# Reading a minibinder's interface with an ArsR family regulator

Our target is a bacterial DNA-binding transcriptional regulator of the ArsR family. The site we are looking at is mostly helical, with neighbouring strands and a loop, and it mixes basic, polar and nonpolar side chains.

Here is the target: MKEPIKLNVEDLDAFSVEIELMSNFFKMLADPTRLRILLFLGDEEICVNDIASGINMTKSAVSHQLALLRTARLIKNRKVGKEVYYSLADEHVKVLIEAAFEHVNEK

And here is our starting design, a 64-residue minibinder: SPLMELEELADEYGEVMLAKGATYDEIEKVKDIYWAQFDAATNDAEKDKVNDDFEALIQEAKNQ

Modelled complex:
Amino acid sequence: MKEPIKLNVEDLDAFSVEIELMSNFFKMLADPTRLRILLFLGDEEICVNDIASGINMTKSAVSHQLALLRTARLIKNRKVGKEVYYSLADEHVKVLIEAAFEHVNEK
Amino acid sequence: SPLMELEELADEYGEVMLAKGATYDEIEKVKDIYWAQFDAATNDAEKDKVNDDFEALIQEAKNQ
Repeated sequence: MKEPIKLNVEDLDAFSVEIELMSNFFKMLADPTRLRILLFLGDEEICVNDIASGINMTKSAVSHQLALLRTARLIKNRKVGKEVYYSLADEHVKVLIEAAFEHVNEK
Repeated sequence: SPLMELEELADEYGEVMLAKGATYDEIEKVKDIYWAQFDAATNDAEKDKVNDDFEALIQEAKNQ
């Protein structure tokens, strides 16, 4: 595993693959509906029905967005019996979303 | 349920295609198509047909 990157990078060509992956990752976040889901999840594990109720969307529409977020590894799921619960994929995703939210509220 | 099956198929498709080097955008376009067909379906038989078609696509991708 590579060490965390420090800004003021001198050899950007060495990170061309990572830069492209980062670009695609941010493209997945550039959607208000997906951001609403991520903010709603927070630190919780929540099933599709409760996400749908919480953000006022149909179950099918939420299910669709969750499938896209899952592919991008922005969320994860866990099955408990017949129920599926969704949460933010890891602490990095949480920190990123929180930082972005704080940034847009700065004056 | 047919929606849960669609969710499982979409996850499998995503995993298969990521392993083959597909981008998130390419995978998203396919998922968009199958959700649009699923939402247009008016009964469970039509929804099952959509899921059957998606499963066939996944099997074809695995056989490449």

The binder faces the site with its first two helices. We make each replacement in the binder, starting from the running best and comparing against it. All the structures and binding effects here are computed, and it would take experiments to confirm them.

## Trial 1: Met4Gln

Predicted binding improves with Met4Gln. In the first helix, the methionine only grazes the target's Lys82, while the glutamine brushes Lys79, Lys82 and Val84. A polar amide may be more at home beside two lysines, though such light contacts hardly settle the matter. We carry Gln4 forward.

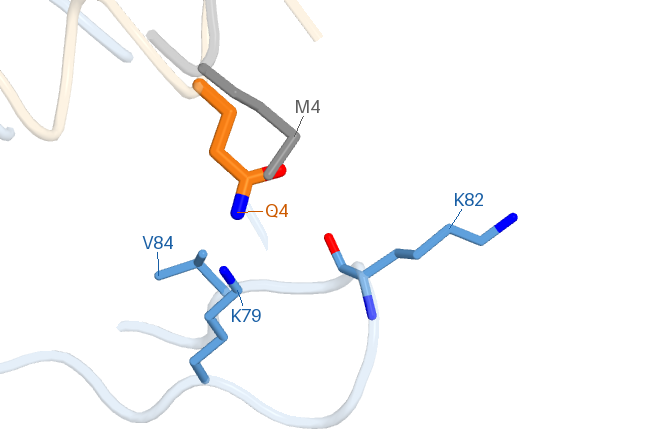
Met4Gln beside the target's Lys79, Lys82 and Val84, with the old side chain gray, the new one orange and target residues blue. Here and below, any dashes link polar atoms that lie close in one sampled model; a bond that most other predictions lack is treated as absent in the text.

## Trial 2: Trp35His

In the Trp35His variant, modelled recognition of the target is much poorer. From the second helix, tryptophan hydrogen-bonds to the backbone of the target's Ser60 and lies across Ser63, His64 and Ala67. With histidine, we get no reliable placement of the binder. The smaller ring probably cannot cover that surface and still reach the backbone.

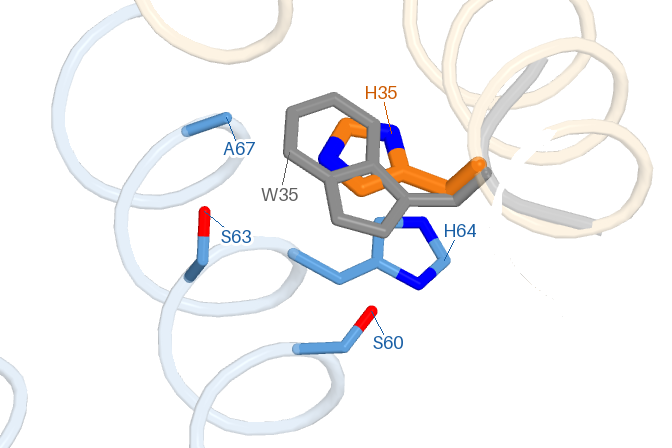
Trp35His laid onto the earlier design's pose, with the target's Ser60, Ser63, His64 and Ala67.

## Trial 3: Asp39Asn

With Asp39Asn, predicted binding deteriorates versus the running best. One turn beyond Trp35, the aspartate hydrogen-bonds to the target's Ser60, and the variant's pose is uncertain. Asparagine has nearly the same shape, so the serine hydroxyl may prefer a charged acceptor.

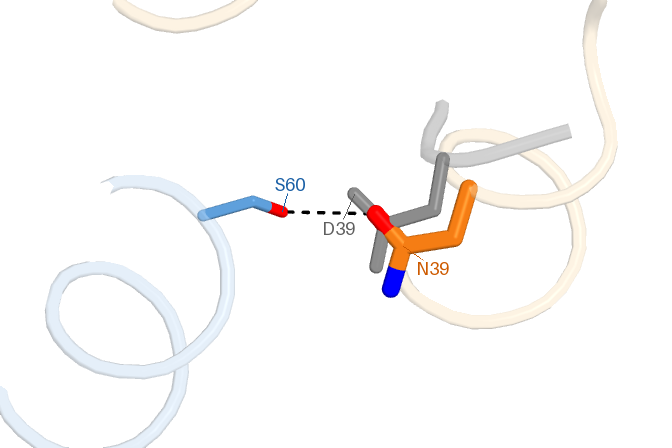
Asp39Asn with the target's Ser60.

## Trial 4: Leu3Phe

Now we change the first helix with Leu3Phe, and the computed outcome is a steep decline in binding. Leucine rests against the target's Lys59, Ser60 and Ser63. Phenylalanine is also hydrophobic, yet the binder finds no dependable position. Perhaps a flat, rigid ring fits this spot less well than a branched chain.

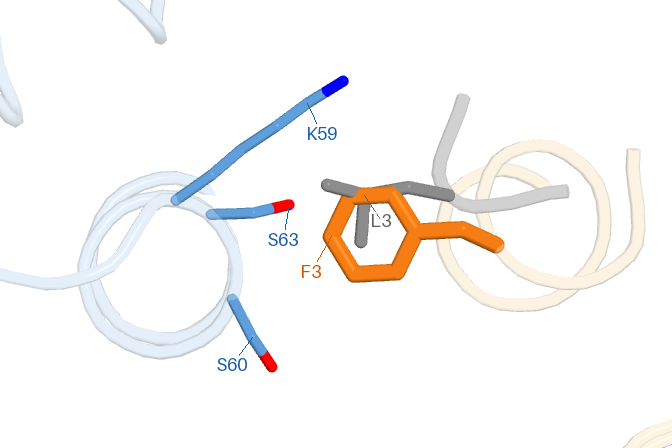
Leu3Phe with the target's Lys59, Ser60 and Ser63.

## Trial 5: Leu3Thr

We can expect Leu3Thr to make binding much weaker. Again, no trustworthy complex emerges. Threonine is shorter and more polar, and probably cannot replace leucine's contact with the target's Lys59 and the two serines. With both a larger and a smaller residue faring badly, leucine's particular shape seems to matter.

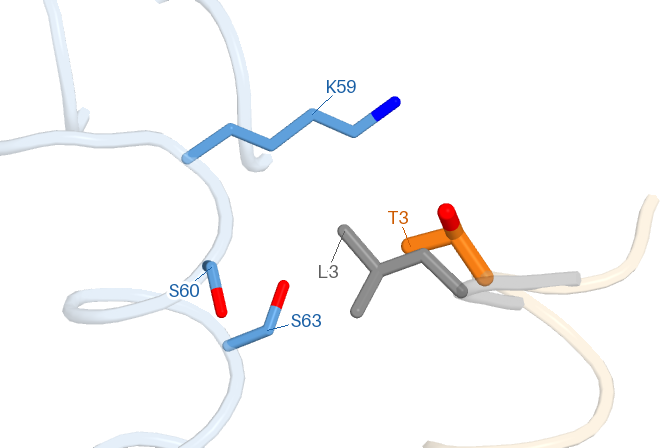
Leu3Thr with the target's Lys59, Ser60 and Ser63.

## Trial 6: Pro2Lys and Asp11Glu

The predicted outcome of Pro2Lys with Asp11Glu is a gain in binding. Neither residue at position 2 keeps steady contact with the target, and both acids at position 11 form a salt bridge with its Arg70. Elsewhere, the binder's Lys31 gains contact with the target's Ala67, while the binder's Leu18 eases away from Thr71.

Glutamate's extra reach may help, or lysine may alter the start of the helix; we cannot separate the two. Both go forward.

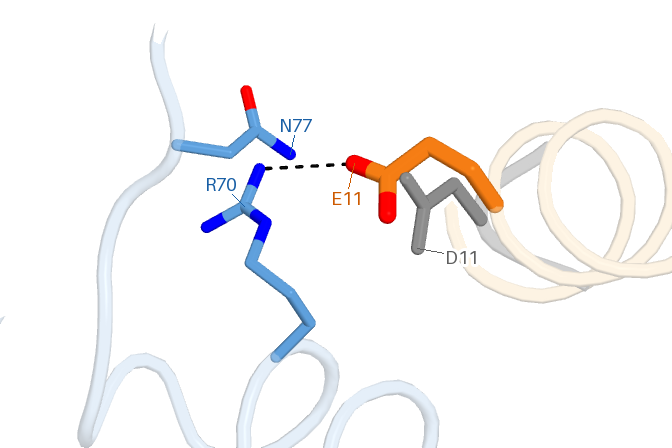
Asp11Glu with the target's Arg70 and Asn77.

## Trial 7: Leu18Val

Computed binding worsens sharply with Leu18Val. Leucine now makes only glancing contact with the target's Thr71, yet the valine variant has no well-defined pose. That contact scarcely explains so large a loss. Valine is less suited to helices, so the cause may lie in the binder's own structure.

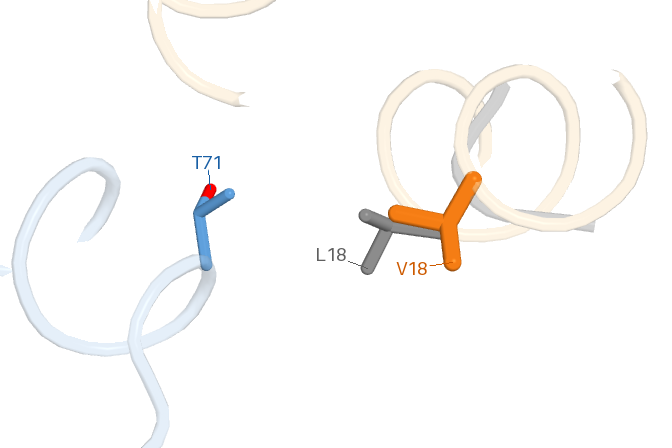
Leu18Val with the target's Thr71.

## Trial 8: Asp25Asn

In the Asp25Asn variant, predicted recognition is far poorer. This aspartate in the second helix has no lasting contact with the target, but without it the binder cannot be placed reliably. The contacts give us no explanation. One possibility is that a negative charge stabilizes the start of this helix.

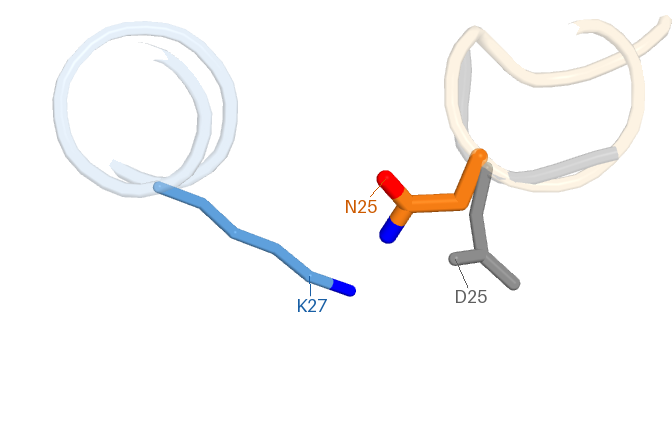
Asp25Asn laid onto the earlier design's pose, with the target's Lys27.

## Trial 9: Lys31Glu

With Lys31Glu, modelled binding falls below the running best. From the second helix, lysine lies against the target's Ala67 and Leu68, and hydrogen-bonds to Thr71 and the Ala67 backbone. Glutamate merely skims Leu68.

Other contacts shift too. The binder's Glu11 trades its Arg70 salt bridge for packing against Arg70 and Ala67, Ile27 leaves Thr71, and Gln4 loses a hydrogen bond to the Lys82 backbone, although Glu7 gains one to Tyr86. A shorter, acidic side chain seems a poor cover for this nonpolar patch.

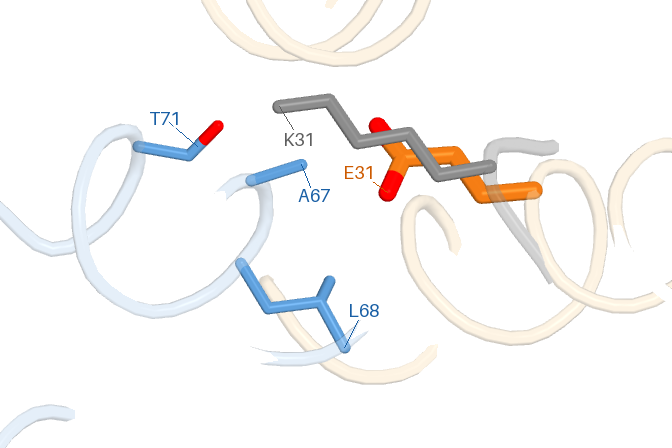
Lys31Glu with the target's Ala67, Leu68 and Thr71.

## Trial 10: Glu11Leu and Leu18Trp

We make two replacements in the first helix, Glu11Leu and Leu18Trp, and the predicted result is a large decline in binding. The arrangement of the complex becomes uncertain. Leucine cannot keep the salt bridge to the target's Arg70, and tryptophan adds considerable bulk near Thr71. Either could be responsible.

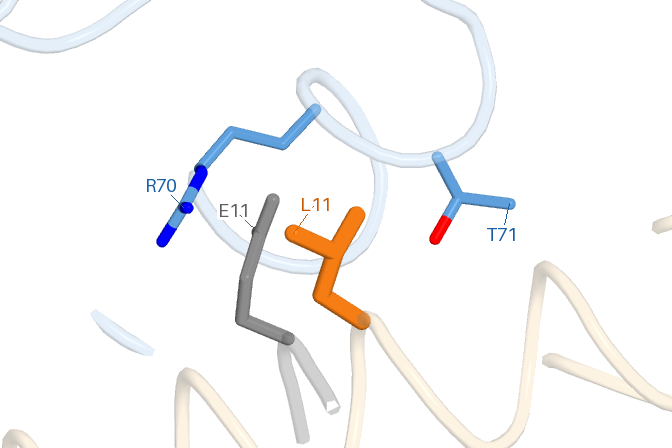
Glu11Leu with the target's Arg70 and Thr71.

## Trial 11: Tyr24Arg

There is reason to expect much weaker binding from Tyr24Arg. The binder's tyrosine, in the second helix, nestles against the target's Asn24, Thr71 and Ala72. With arginine, no convincing pose appears. A flexible, charged chain probably makes a poor substitute for a broad ring on this uncharged surface.

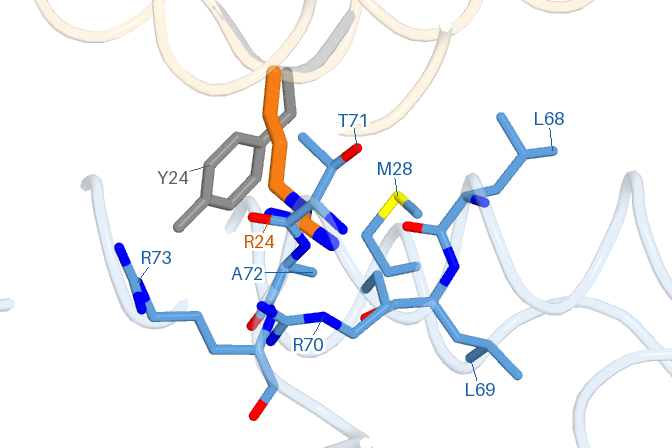
Tyr24Arg laid onto the earlier design's pose, with target residues including Met28, Thr71 and Ala72.

## Trial 12: Leu3Trp and Glu28Tyr

The computed outcome of Leu3Trp with Glu28Tyr is a heavy loss of binding. The binder's Glu28 forms a salt bridge with the target's Arg34 and touches Leu68. Tyrosine removes that charge, tryptophan enlarges an already sensitive position, and the variant has no dependable pose. We cannot divide the loss between them.

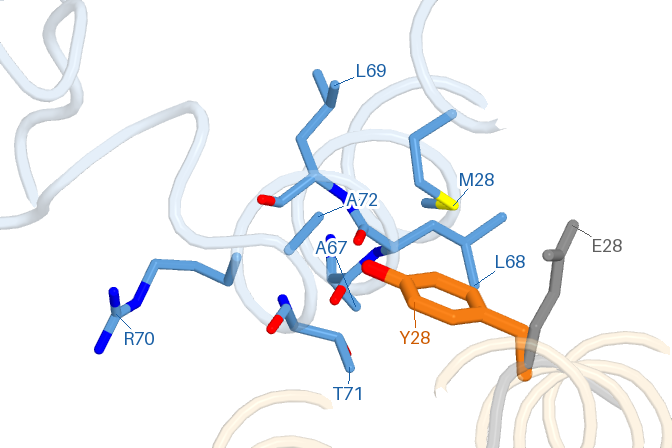
Glu28Tyr laid onto the earlier design's pose, with target residues including Met28, Leu68 and Thr71.

## Trial 13: Leu3Tyr and Glu11Trp

Predicted binding worsens with Leu3Tyr and Glu11Trp. Tyrosine hydrogen-bonds to the target's Ser60 and touches both Ser60 and Ser63, but gives up Lys59. Tryptophan leans against Arg70, and the binder's Glu8 takes over the salt bridge there.

The binder's Gln4 also gains contact with Val84, and Glu7 bonds to Tyr86. In the second helix, however, Ile27 loses Thr71 and Lys31 loses Ala67. The two rings may be accommodated at that helix's expense, though neither is tested alone.

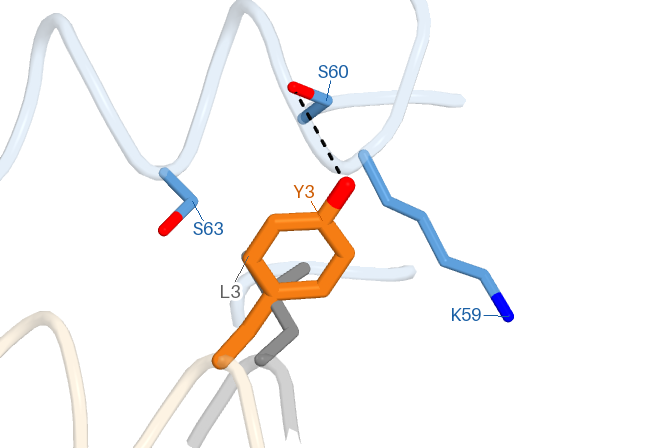
Leu3Tyr with the target's Lys59, Ser60 and Ser63.

## Trial 14: Glu7Ile and Glu11Tyr

In the variant with Glu7Ile and Glu11Tyr, modelled recognition is much poorer. Glu7 touches and hydrogen-bonds to the target's Ser63, while Glu11 pairs with Arg70. The new side chains can supply neither Glu7's hydrogen bond nor Glu11's charge, and the binder's placement is unresolved. Losing two acids beside a basic surface may be too costly.

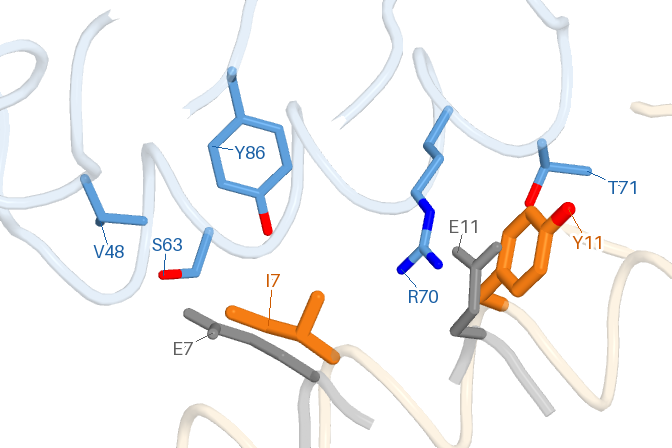
Glu7Ile and Glu11Tyr with the target's Val48, Ser63, Arg70, Thr71 and Tyr86.

## Trial 15: Glu7Val and Asp39Leu

With Glu7Val and Asp39Leu, predicted binding drops far below the running best. These nonpolar side chains cannot hydrogen-bond to the target's Ser63 and Ser60, and no reliable complex results. Since changing Asp39 alone already scores as a loss, we cannot tell how much the valine contributes.

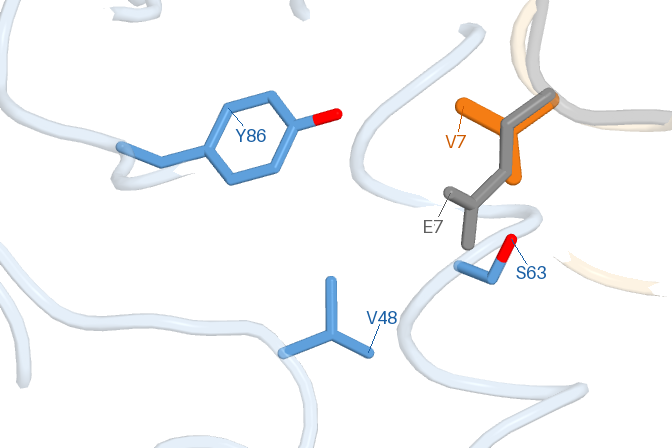
Glu7Val laid onto the earlier design's pose, with the target's Val48, Ser63 and Tyr86.

## Trial 16: Glu8Asp

Our next replacement is Glu8Asp, and the computed outcome is a decline in binding. Both acids form a salt bridge with the target's Lys79. The binder's Gln4 loses its hydrogen bond to the Lys82 backbone, while Glu7 gains one to Tyr86. That exchange offers no clear explanation, but aspartate's shorter reach or weaker preference for helices may count against it.

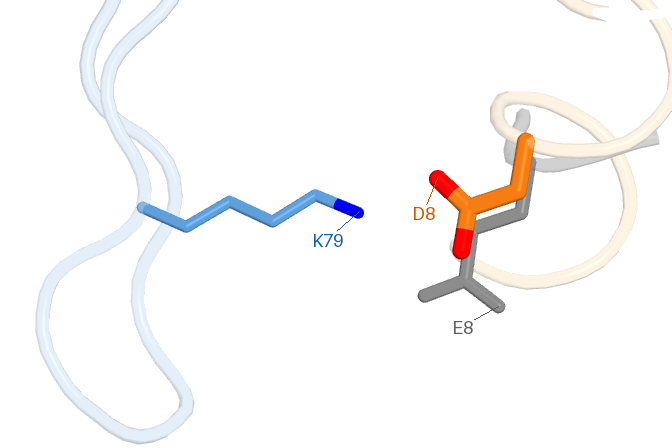
Glu8Asp with the target's Lys79.

## Trial 17: Glu28Lys

We can expect Glu28Lys to weaken binding. The lysine keeps contact with the target's Leu68 and adds Met28, and the binder's Tyr24 picks up Phe25. But the salt bridge with Arg34 gives way to two positive charges close together. That reversal probably outweighs the extra packing.

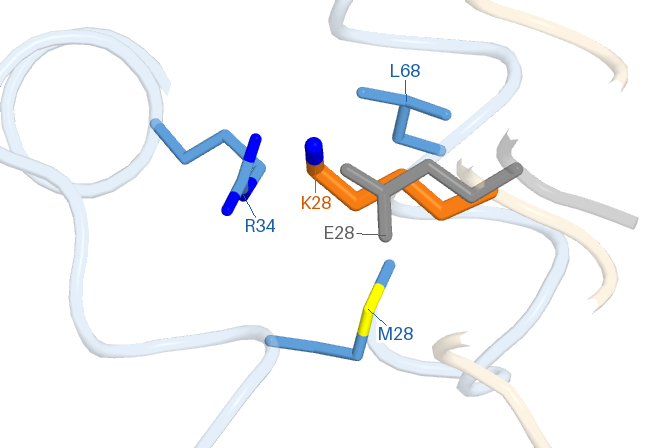
Glu28Lys with the target's Met28, Arg34 and Leu68.

## Trial 18: Ile27Thr

The predicted outcome of Ile27Thr is a large loss of binding. From the second helix, isoleucine presses against the target's Thr71; with threonine, the pose is in doubt. Both side chains branch near the backbone, so the missing ingredient is probably isoleucine's nonpolar bulk.

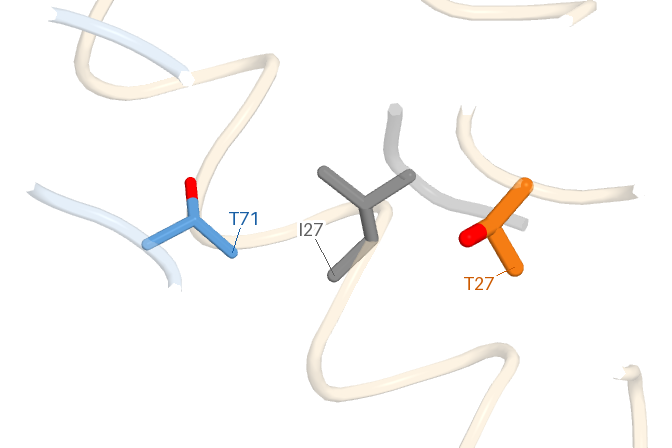
Ile27Thr with the target's Thr71.

## Trial 19: Lys31Phe

Predicted binding improves greatly with Lys31Phe. The ring keeps the contacts with the target's Ala67 and Leu68, while giving up both of lysine's hydrogen bonds. In the first helix, the binder's Gln4 exchanges its Lys82 backbone bond for contact with Val84, Glu7 bonds to Tyr86, and Glu11 settles against Arg70.

Similar shifts appear in variants that fare worse, so the ring itself is the likelier explanation. Taken with Lys31Glu, this suggests that covering the nonpolar patch matters more than hydrogen-bonding around it. We keep Phe31.

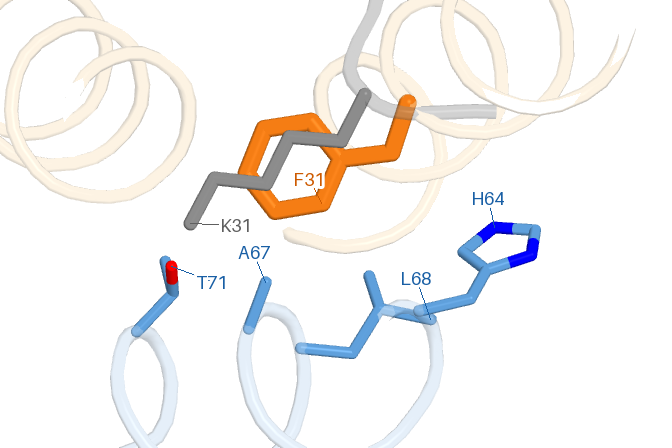
Lys31Phe with the target's His64, Ala67, Leu68 and Thr71.

## What this target wants from a binder

Our best design carries Pro2Lys, Met4Gln, Asp11Glu and Lys31Phe. It is predicted to bind far better than the starting design, and its interface is modelled with confidence.

Here is its sequence: SKLQELEELAEEYGEVMLAKGATYDEIEKVFDIYWAQFDAATNDAEKDKVNDDFEALIQEAKNQ

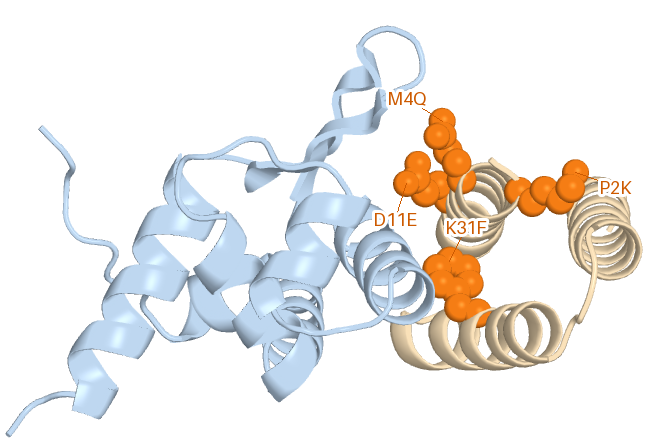
The final complex, with the target pale blue, the binder pale orange and side chains that differ from the start as orange spheres.

The predictions favor broad, largely nonpolar side chains along the binder's second helix: Tyr24 and Ile27 at the target's Thr71, Phe31 over Ala67 and Leu68, and Trp35 from Ser60 to Ala67. On the first helix, they favor leucine at positions 3 and 18, and glutamine over methionine at position 4.

Around this packing, they favor acids: the binder's Glu8 for the target's Lys79, Glu28 for Arg34, and Asp39 for Ser60. Glu7, at Ser63 and Tyr86, and Glu11, at Arg70, fit that pattern, although we change them only in pairs of replacements. The binder's Asp32 hydrogen-bonds to His64 and remains untested.

Finally, the predictions argue against shrinking the packing residues, putting rings at position 3, placing a positive charge by the target's Arg34 or an acid over Ala67 and Leu68, and shortening Glu8. They also favor leaving the binder's Asp25 alone, even though it has no steady partner on the target.